# Nanobody variants against a bacterial YgiT-type zinc finger

The target is a YgiT-type zinc finger from bacteria: MHQHIPTQCPICAGRVEQGTTTFAVDLKSGLIVVRNVPALVCTQCGEEWIEDSTAIELEQITARAKAQNSQLEVVSM

The starting binder is a nanobody, numbered sequentially along its chain: EVQLVESGGGVVQPGRSLRLSCAASGFTFSSYRIHWVRQAPGKGLEWIGWIMHLDIAKYNPSLKSLVTISRDDSTNTLYLQMNSLRAEDTAIYYCARARGSDPEMGLDYWGKGTLVTVSS

This is the structural model for those sequences.
């Protein structure tokens, strides 16, 4: 069976849906906003799940901005 | 051996603040999302939030104003700061590690928990 069935939140048992989210990371020297981050989002408690590859990209974007001492960066995935 | 050990629980008066700690060992702490989850007596689990590398964090919207999650990678320690505590915040508080993949497989290692009792 290869049908994809929406996943139930393992914490609150709410419905989980594919969507996107936004991260705002407050660095000491500035602010990084990463938009359109792919995520599974629980509609009940707001828990968000991102894949490991997405997490790696988010960390790379944030680390580059921090290393460059960016005051403000807005990035879209 | 992966270990997560919570501490800092106890009896606290309503309106006070409390900081819980989660000491992590046996894995590369900076490579994982770590969650705080709580369970009040006779209730189900309630997700508080998670944090990952570089202080990237998300919170349960209903608890957002009460809590702050932080981490210290030099000591492999996660913190939960709770403010303006109420009786309904009485619970066992757990830290748990996430692989960051499928929600159904998401929390693979849990601490034993630390009890917080909010009572006068």
């Amino acid at each position: 069976m290869h049908q994809h069935i929406p996943t139930q939140c393992p914490i609150c048992a709410g419905r989980v849906e594919q969507g996107t989210t936004t991260f705002a990371v407050d660095l000491k020297s500035g602010l990084i906003v990463v938009r359109n981050v792919p995520a599974l989002v629980c509609t009940q408690c707001g828990e968000e799940w991102i894949e490991d590859s997405t997490a790696i990209e988010l960390e790379q974007i944030t680390a580059r901005a921090k290393a460059q001492n960016s005051q403000l960066e807005v990035v879209s995935m | 051996e992966v270990q997560l050990v919570e501490s800092g629980g106890g009896v606290v008066q309503p309106g006070r603040s409390l900081r819980l700690s989660c000491a992590a060992s046996g894995f590369t702490f900076s490579s994982y999302r770590i969650h705080w989850v709580r369970q009040a007596p006779g209730k189900g689990l309630e997700w508080i939030g998670w944090i990952m590398h570089l202080d990237i964090a998300k919170y349960n919207p209903s608890l957002k104003s009460l809590v702050t999650i932080s981490r210290d990678d030099s000591t492999n320690t996660l913190y939960l700061q709770m403010n303006s505590l109420r009786a309904e915040d009485t619970a066992i508080y757990y830290c748990a590690r996430a692989r960051g993949s499928d929600p159904e497989m998401g929390l693979d290692y849990w601490g034993k928990g630390t009890l917080v009792t909010v009572s006068s």

All structures and effects on binding here are computational predictions, not measurements.

## Design 1: P103G

Think of P103G as a large upgrade to predicted binding. In the binder's CDR3, Pro103 rests against target Pro10, Leu40 and Trp49, whereas glycine only grazes Pro6 and Glu51. In CDR2, Trp50 gains contact with target Ile50, Ile56 reaches target Thr62, and His53 hydrogen-bonds to target Glu59, which binder Met52 leaves. Removing the rigid proline may let the whole binder settle better. This design becomes the incumbent, the base for further swaps.

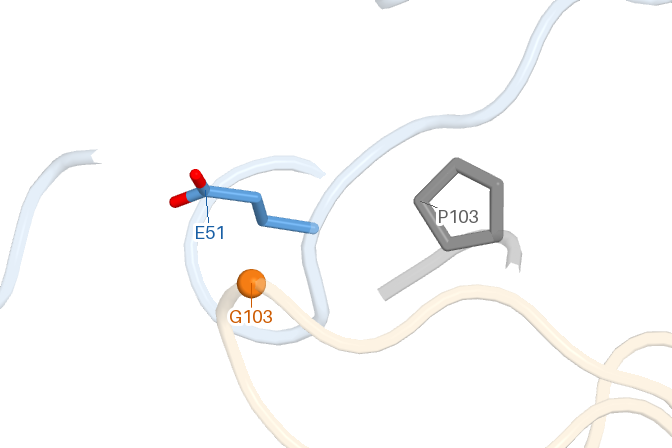
P103G near target Glu51, with the old binder overlaid on the new pose (old side chain gray, new orange, target residues blue). Each close-up shows one of several predicted models, with close polar atoms joined by dashes; the description keeps to bonds found in a majority of the models.

## Design 2: G103S + M105Y

Assuming the binder acquires G103S + M105Y, the complex is predicted to be far less stable. The incumbent's CDR3 Met105 lies among target Pro10, Val16, Leu40 and Trp49. A stiff tyrosine may fit this hydrophobic patch poorly, but the variant cannot be placed reliably, and the serine may share the blame.

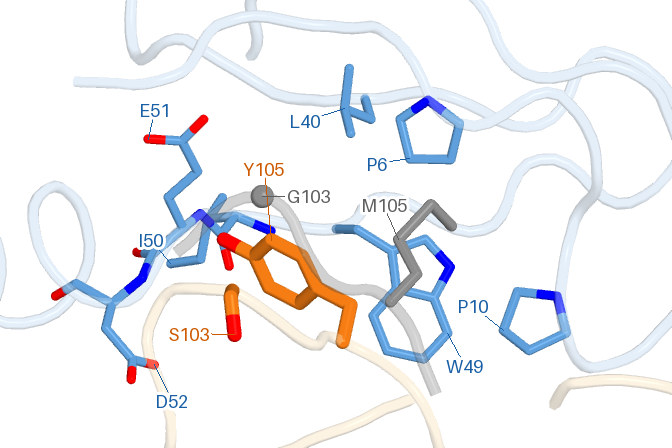
G103S + M105Y overlaid on the earlier pose, near target Pro10, Leu40, Trp49 and Glu51.

## Design 3: G100K + G103H

Predicted affinity for the G100K + G103H variant goes up. Both CDR3 glycines only skim the target. Lys100 now leans on target Asp52, His103 hydrogen-bonds to target Glu51, and binder Asp102 also meets that glutamate. A basic side chain and a hydrogen-bond donor plausibly suit this acidic stretch, though neither is tested alone. Both swaps carry forward.

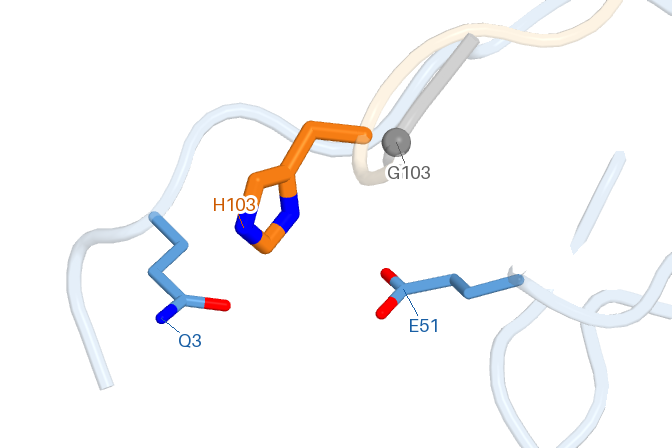
G103H with target Gln3 and Glu51.

## Design 4: K58Y + D102W

Think of K58Y + D102W as a severe downgrade to modelled binding. In the incumbent, CDR2 Lys58 forms a salt bridge with target Glu48 and hydrogen-bonds to Thr21 and the Thr22 backbone, while CDR3 Asp102 bonds to target Ser53 and the Asp52 backbone. Bulky aromatics probably cannot reproduce these polar links, although no dependable pose emerges to show it.

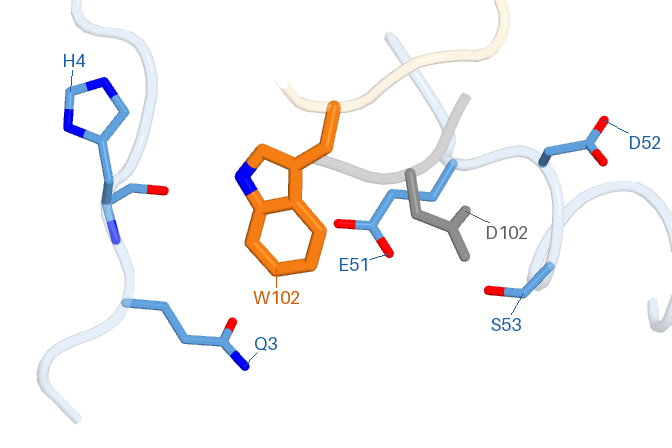
D102W overlaid on the earlier pose, near target Glu51, Asp52 and Ser53.

## Design 5: K100Y + G106V

With K100Y + G106V, the complex is expected to be more stable. Where CDR3 Lys100 meets only target Asp52, tyrosine spreads across Leu40, Trp49, Ile50 and Glu51, and its backbone hydrogen-bonds to Asp52. Binder Val106, like the glycine before it, hardly engages.

Elsewhere, binder His35 gains a hydrogen bond to target Glu47 and Ala98 reaches target Trp49, while binder Asp102 withdraws from the like-charged target Glu51 and loses its bond to Asp52. Covering hydrophobic surface is a likely benefit, but the valine could also help by shaping the loop. This is the new incumbent.

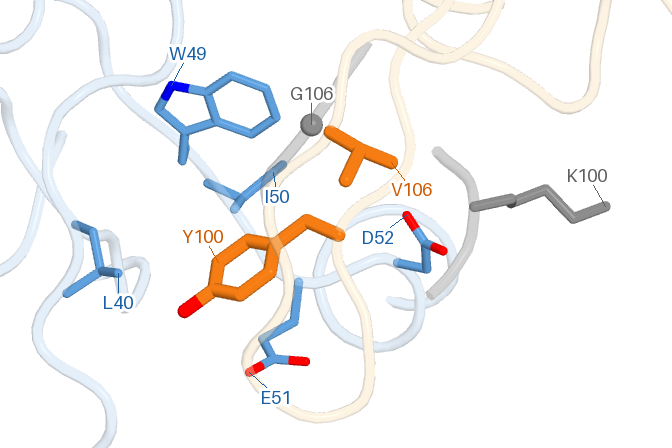
K100Y + G106V near target Leu40, Trp49 and Asp52, with the old binder overlaid on the new pose.

## Design 6: H53K + M105Y

Predicted affinity for the H53K + M105Y variant goes down. In CDR2, Lys53 replaces histidine's hydrogen bond to target Glu59 with a salt bridge. In CDR3, Tyr105 trades target Val16 for Pro6, and binder Ala98 loses target Trp49. Both designs carrying Tyr105 fare badly, which suggests, without isolating the swap, that flexible methionine fits better.

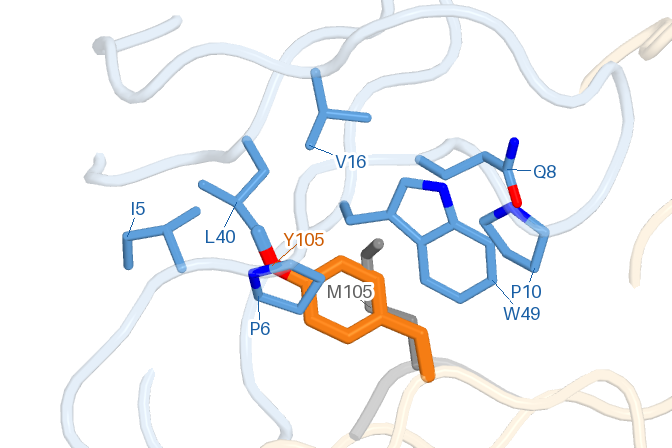
M105Y among target Pro6, Pro10, Val16, Leu40 and Trp49.

## Design 7: H35Y + A98V

Think of H35Y + A98V as a downgrade to computed binding. CDR1 Tyr35 keeps histidine's partners, target Glu47 and Trp49, and adds Ile11, but CDR3 Val98 loses alanine's contact with target Trp49. Binder Val37 also parts from target Ile11, and binder Trp50 loses its bond to the target's Glu48 backbone. The larger side chains may displace their neighbors.

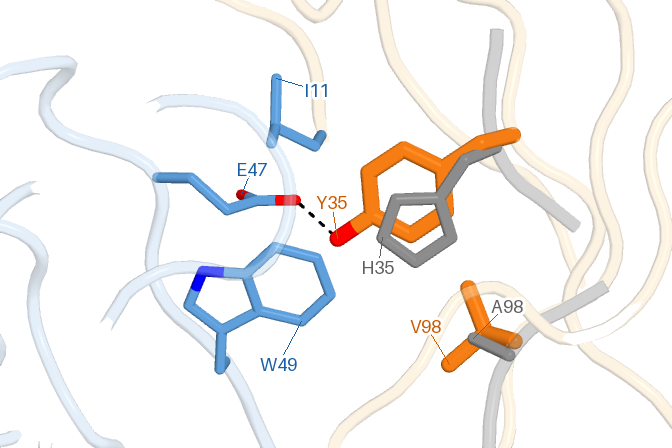
H35Y + A98V with target Ile11, Glu47 and Trp49.

## Design 8: R33Q + H103S

Assuming the binder takes on R33Q + H103S, the modelled complex is less stable. CDR1 Gln33 preserves arginine's hydrogen bond to the target's Ile50 backbone but gives up the salt bridge with Asp52. Binder His103 has no lasting partner in this incumbent, and serine there picks up target His4, so the lost charge seems the likelier cause.

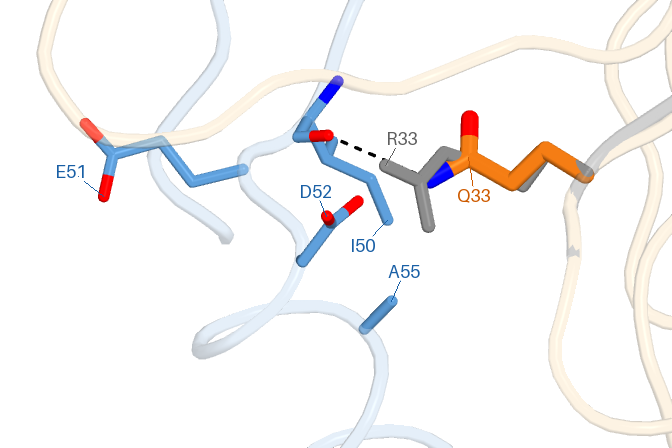
R33Q with target Ile50, Glu51, Asp52 and Ala55.

## Design 9: K58I + Y100F

Predicted affinity for the K58I + Y100F variant drops sharply, and its position on the target is uncertain. Isoleucine cannot supply binder Lys58's polar links to target Thr21, Thr22 and Glu48, while phenylalanine removes only the hydroxyl of binder Tyr100. Losing the lysine, as in design 4, is the stronger suspect, though the hydroxyl may matter too.

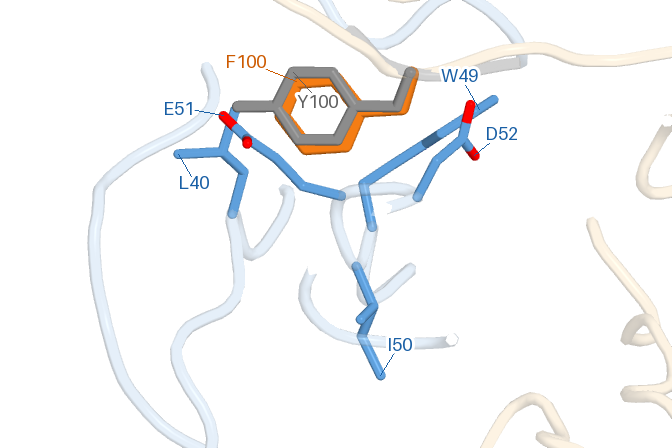
Y100F beside target Leu40 and Trp49 through Asp52.

## Design 10: L54Q + I56Y

Think of L54Q + I56Y as a major downgrade to predicted binding. CDR2 Leu54 lies against the target helix at Glu59, Thr62 and Ala63, and glutamine holds none of these. Binder Tyr56 stays on the target strand, from Phe23 to Val25, but loses isoleucine's reach to Leu58 and Thr62. Binder Trp50 and Lys58 also leave target Phe23. CDR2 appears to lose much of its hydrophobic grip.

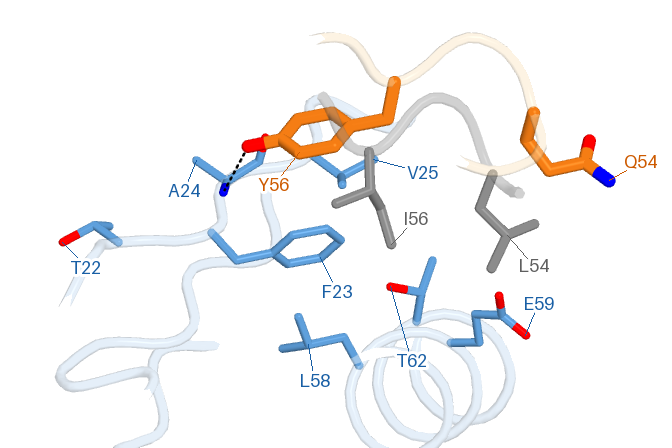
L54Q + I56Y with target Phe23, Val25, Leu58, Glu59 and Thr62.

## Design 11: I56R + D102S

With I56R + D102S, the complex is expected to be much less stable, and no trustworthy pose is found. Binder Asp102 has no steady contact in the incumbent, whereas Ile56 nestles among target Phe23, Val25, Leu58 and Thr62. Putting a charge into that largely nonpolar site is the probable cost.

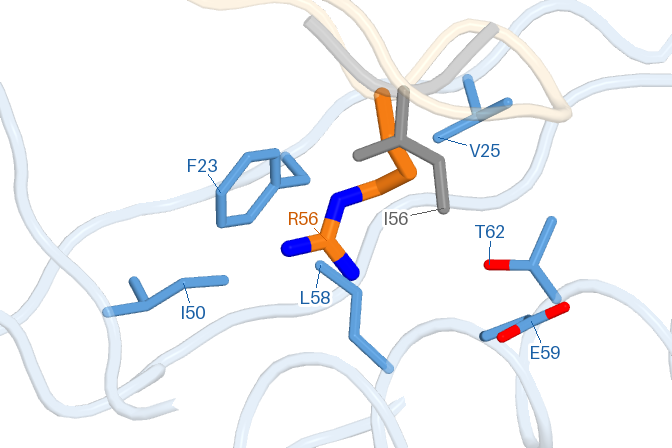
I56R overlaid on the earlier pose, near target Phe23, Val25, Leu58 and Thr62.

## Design 12: Y100L

Predicted affinity for the Y100L variant falls steeply. In CDR3, leucine keeps tyrosine's contacts with target Leu40 and Trp49 through Asp52, backbone bonds included, and binder His103 even regains a hydrogen bond to target Glu51. The contacts do not explain the loss.

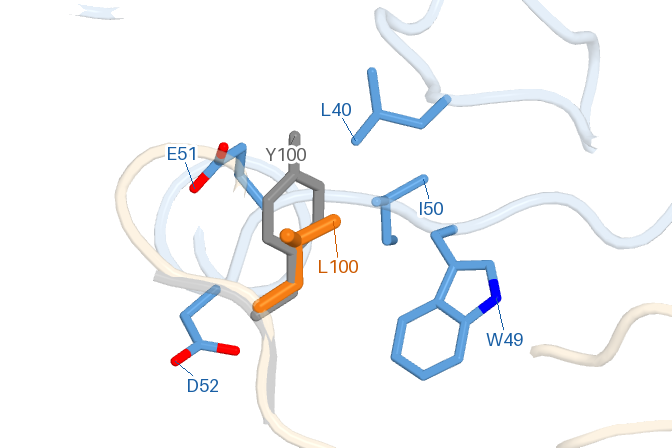
Y100L beside target Leu40 and Trp49 through Asp52.

## Design 13: S101G + M105I

Think of S101G + M105I as a large downgrade to modelled binding. In CDR3, Ile105 keeps target Pro10 and Trp49 and adds Pro6, but misses Val16 and Leu40, perhaps because it is shorter than methionine and branched. Binder position 101 only brushes target Asp52 either way, although glycine could loosen the loop.

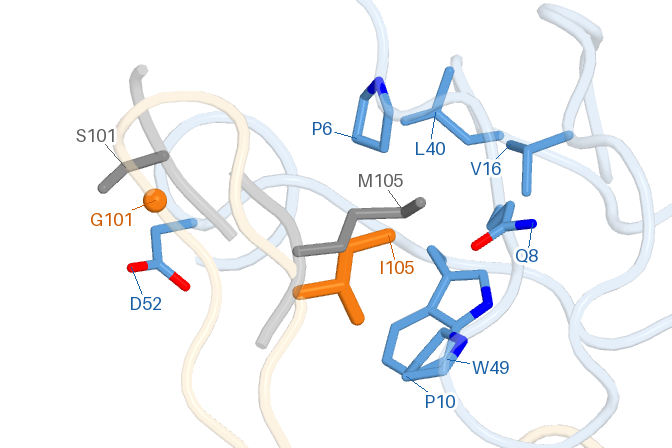
S101G + M105I with target Pro10, Val16, Leu40, Trp49 and Asp52.

## Design 14: R99N + Y100M

Assuming the binder acquires R99N + Y100M, the complex is predicted to be about as stable as before. CDR3 position 99 stays marginal, Met100 retains tyrosine's contacts, and binder Asp102 and His103 gain hydrogen bonds to target Glu51. An aromatic ring thus seems dispensable at position 100, at least alongside Asn99. The incumbent stays.

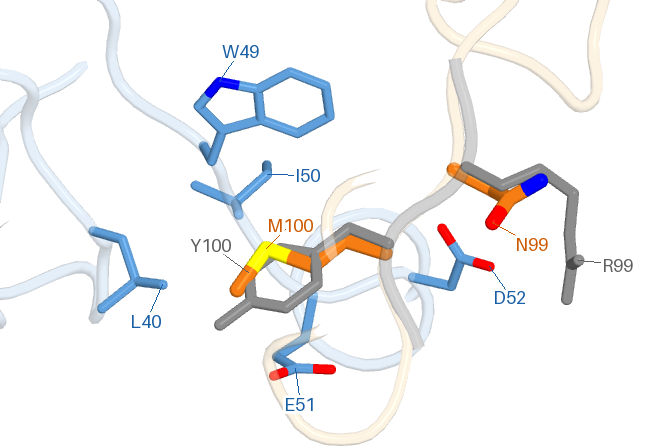
R99N + Y100M beside target Leu40 and Trp49 through Asp52.

## Design 15: L54I

Predicted affinity for the L54I variant goes down heavily. Isoleucine loses leucine's hold on target Glu59, Thr62 and Ala63. Nearby in CDR2, His53 loses its hydrogen bond to target Glu59, though Met52 gains target Leu58. Since the isomers are similarly hydrophobic, shape probably decides the fit against this helix.

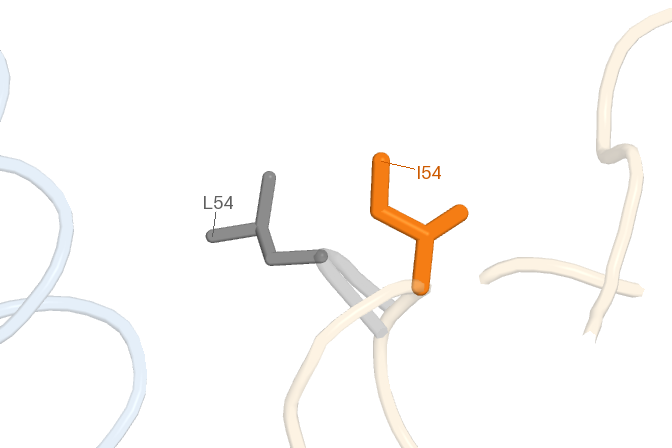
L54I, with the old binder overlaid on the new pose.

## Design 16: L54H + D102W

Think of L54H + D102W as a steep downgrade to computed binding. The swaps replace CDR2's helix-facing leucine with a polar ring and add bulk at a CDR3 position that lacks a steady partner. The variant has no well-defined placement, so either swap could be responsible.

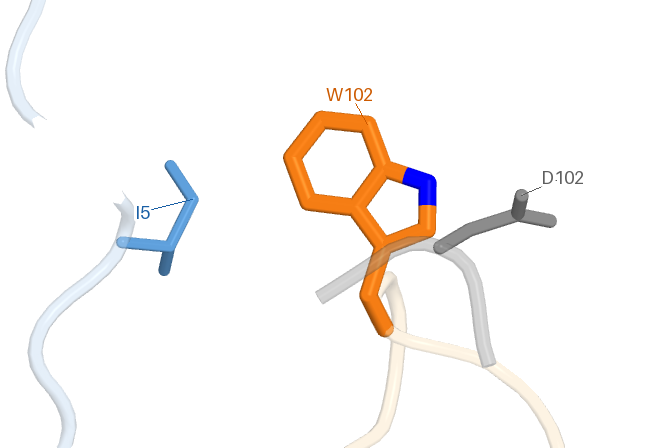
D102W overlaid on the earlier pose, near target Ile5.

## Design 17: I56T + S101G

With I56T + S101G, the modelled complex is far less stable and its geometry is unreliable. Threonine is smaller and more polar than binder Ile56, so it may underfill the site between target Phe23, Val25 and Leu58. However, binder Gly101 also appears in design 13 and may carry its own cost.

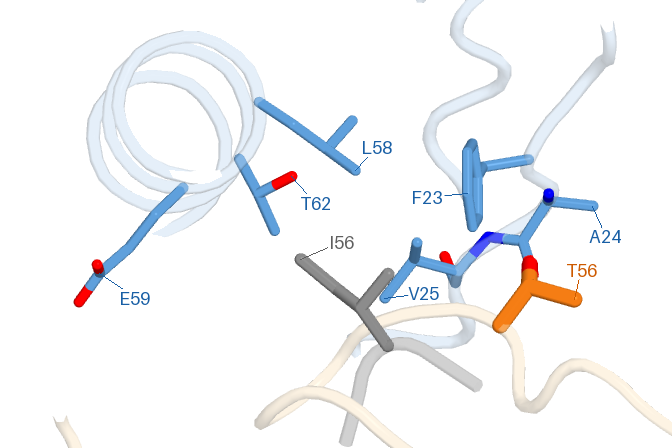
I56T overlaid on the earlier pose, near target Phe23, Val25, Leu58 and Thr62.

## Design 18: L54H + A57F

Predicted affinity for the L54H + A57F variant goes down. In CDR2, His54 keeps leucine's helix contacts and adds a hydrogen bond to target Lys66, while Phe57, like alanine, only grazes target Phe23. Binder His35 loses its bond to target Glu47, and binder Ile56 leaves target Thr62. These losses may outweigh the new bond.

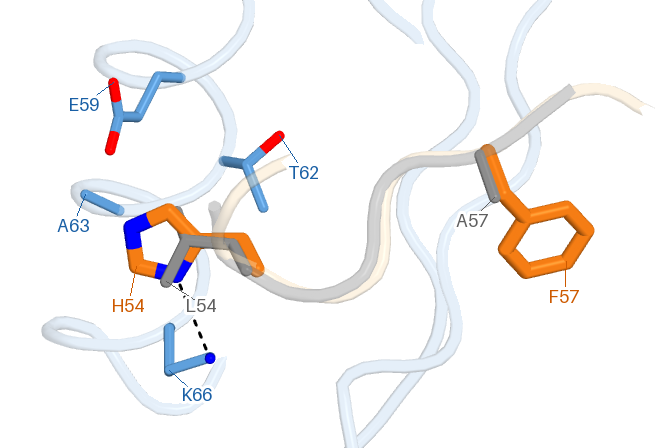
L54H + A57F with target Glu59, Thr62, Ala63 and Lys66.

## G100Y + P103H + G106V

Design 5 is the best overall, with a confidently modelled interface and far better predicted binding than the start: EVQLVESGGGVVQPGRSLRLSCAASGFTFSSYRIHWVRQAPGKGLEWIGWIMHLDIAKYNPSLKSLVTISRDDSTNTLYLQMNSLRAEDTAIYYCARARYSDHEMVLDYWGKGTLVTVSS

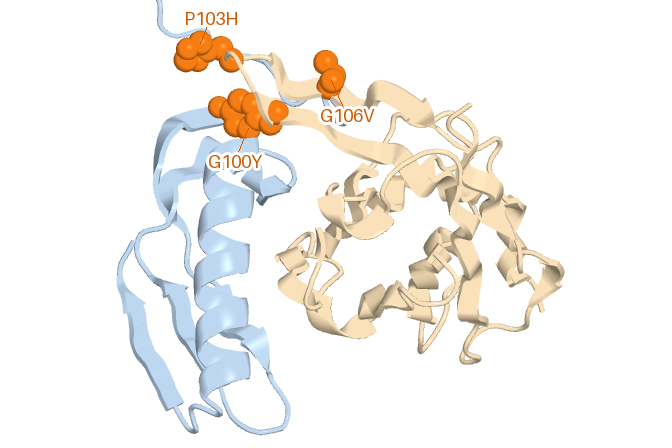
The whole complex, with the target pale blue, the binder pale orange and G100Y + P103H + G106V as orange spheres.

## What this target wants from a binder

The predictions favor closely fitted hydrophobic side chains. In CDR2, that means Leu54 against the target helix and Ile56 between that helix and the Phe23 strand. In CDR3, it means a long, flexible Met105 and a Tyr100 over target Leu40 and Trp49, with Met100 comparable when paired with Asn99. Framework Val37, Leu45 and Trp47 join CDR3 Leu107 around target Ile11, though none of these is varied.

The favored designs also meet the target's acidic residues with positive charges or hydrogen bonds: binder Arg33, His35, His53 and Lys58 pair with target Asp52, Glu47, Glu59 and Glu48, respectively.

Single swaps argue most clearly against proline at binder position 103, leucine at 100 and isoleucine at 54. Paired swaps argue more tentatively against neutralizing Arg33 or Lys58, putting polar or bulky residues at 56, replacing Met105, enlarging 35 and 98 together, and introducing Gly101 or Trp102.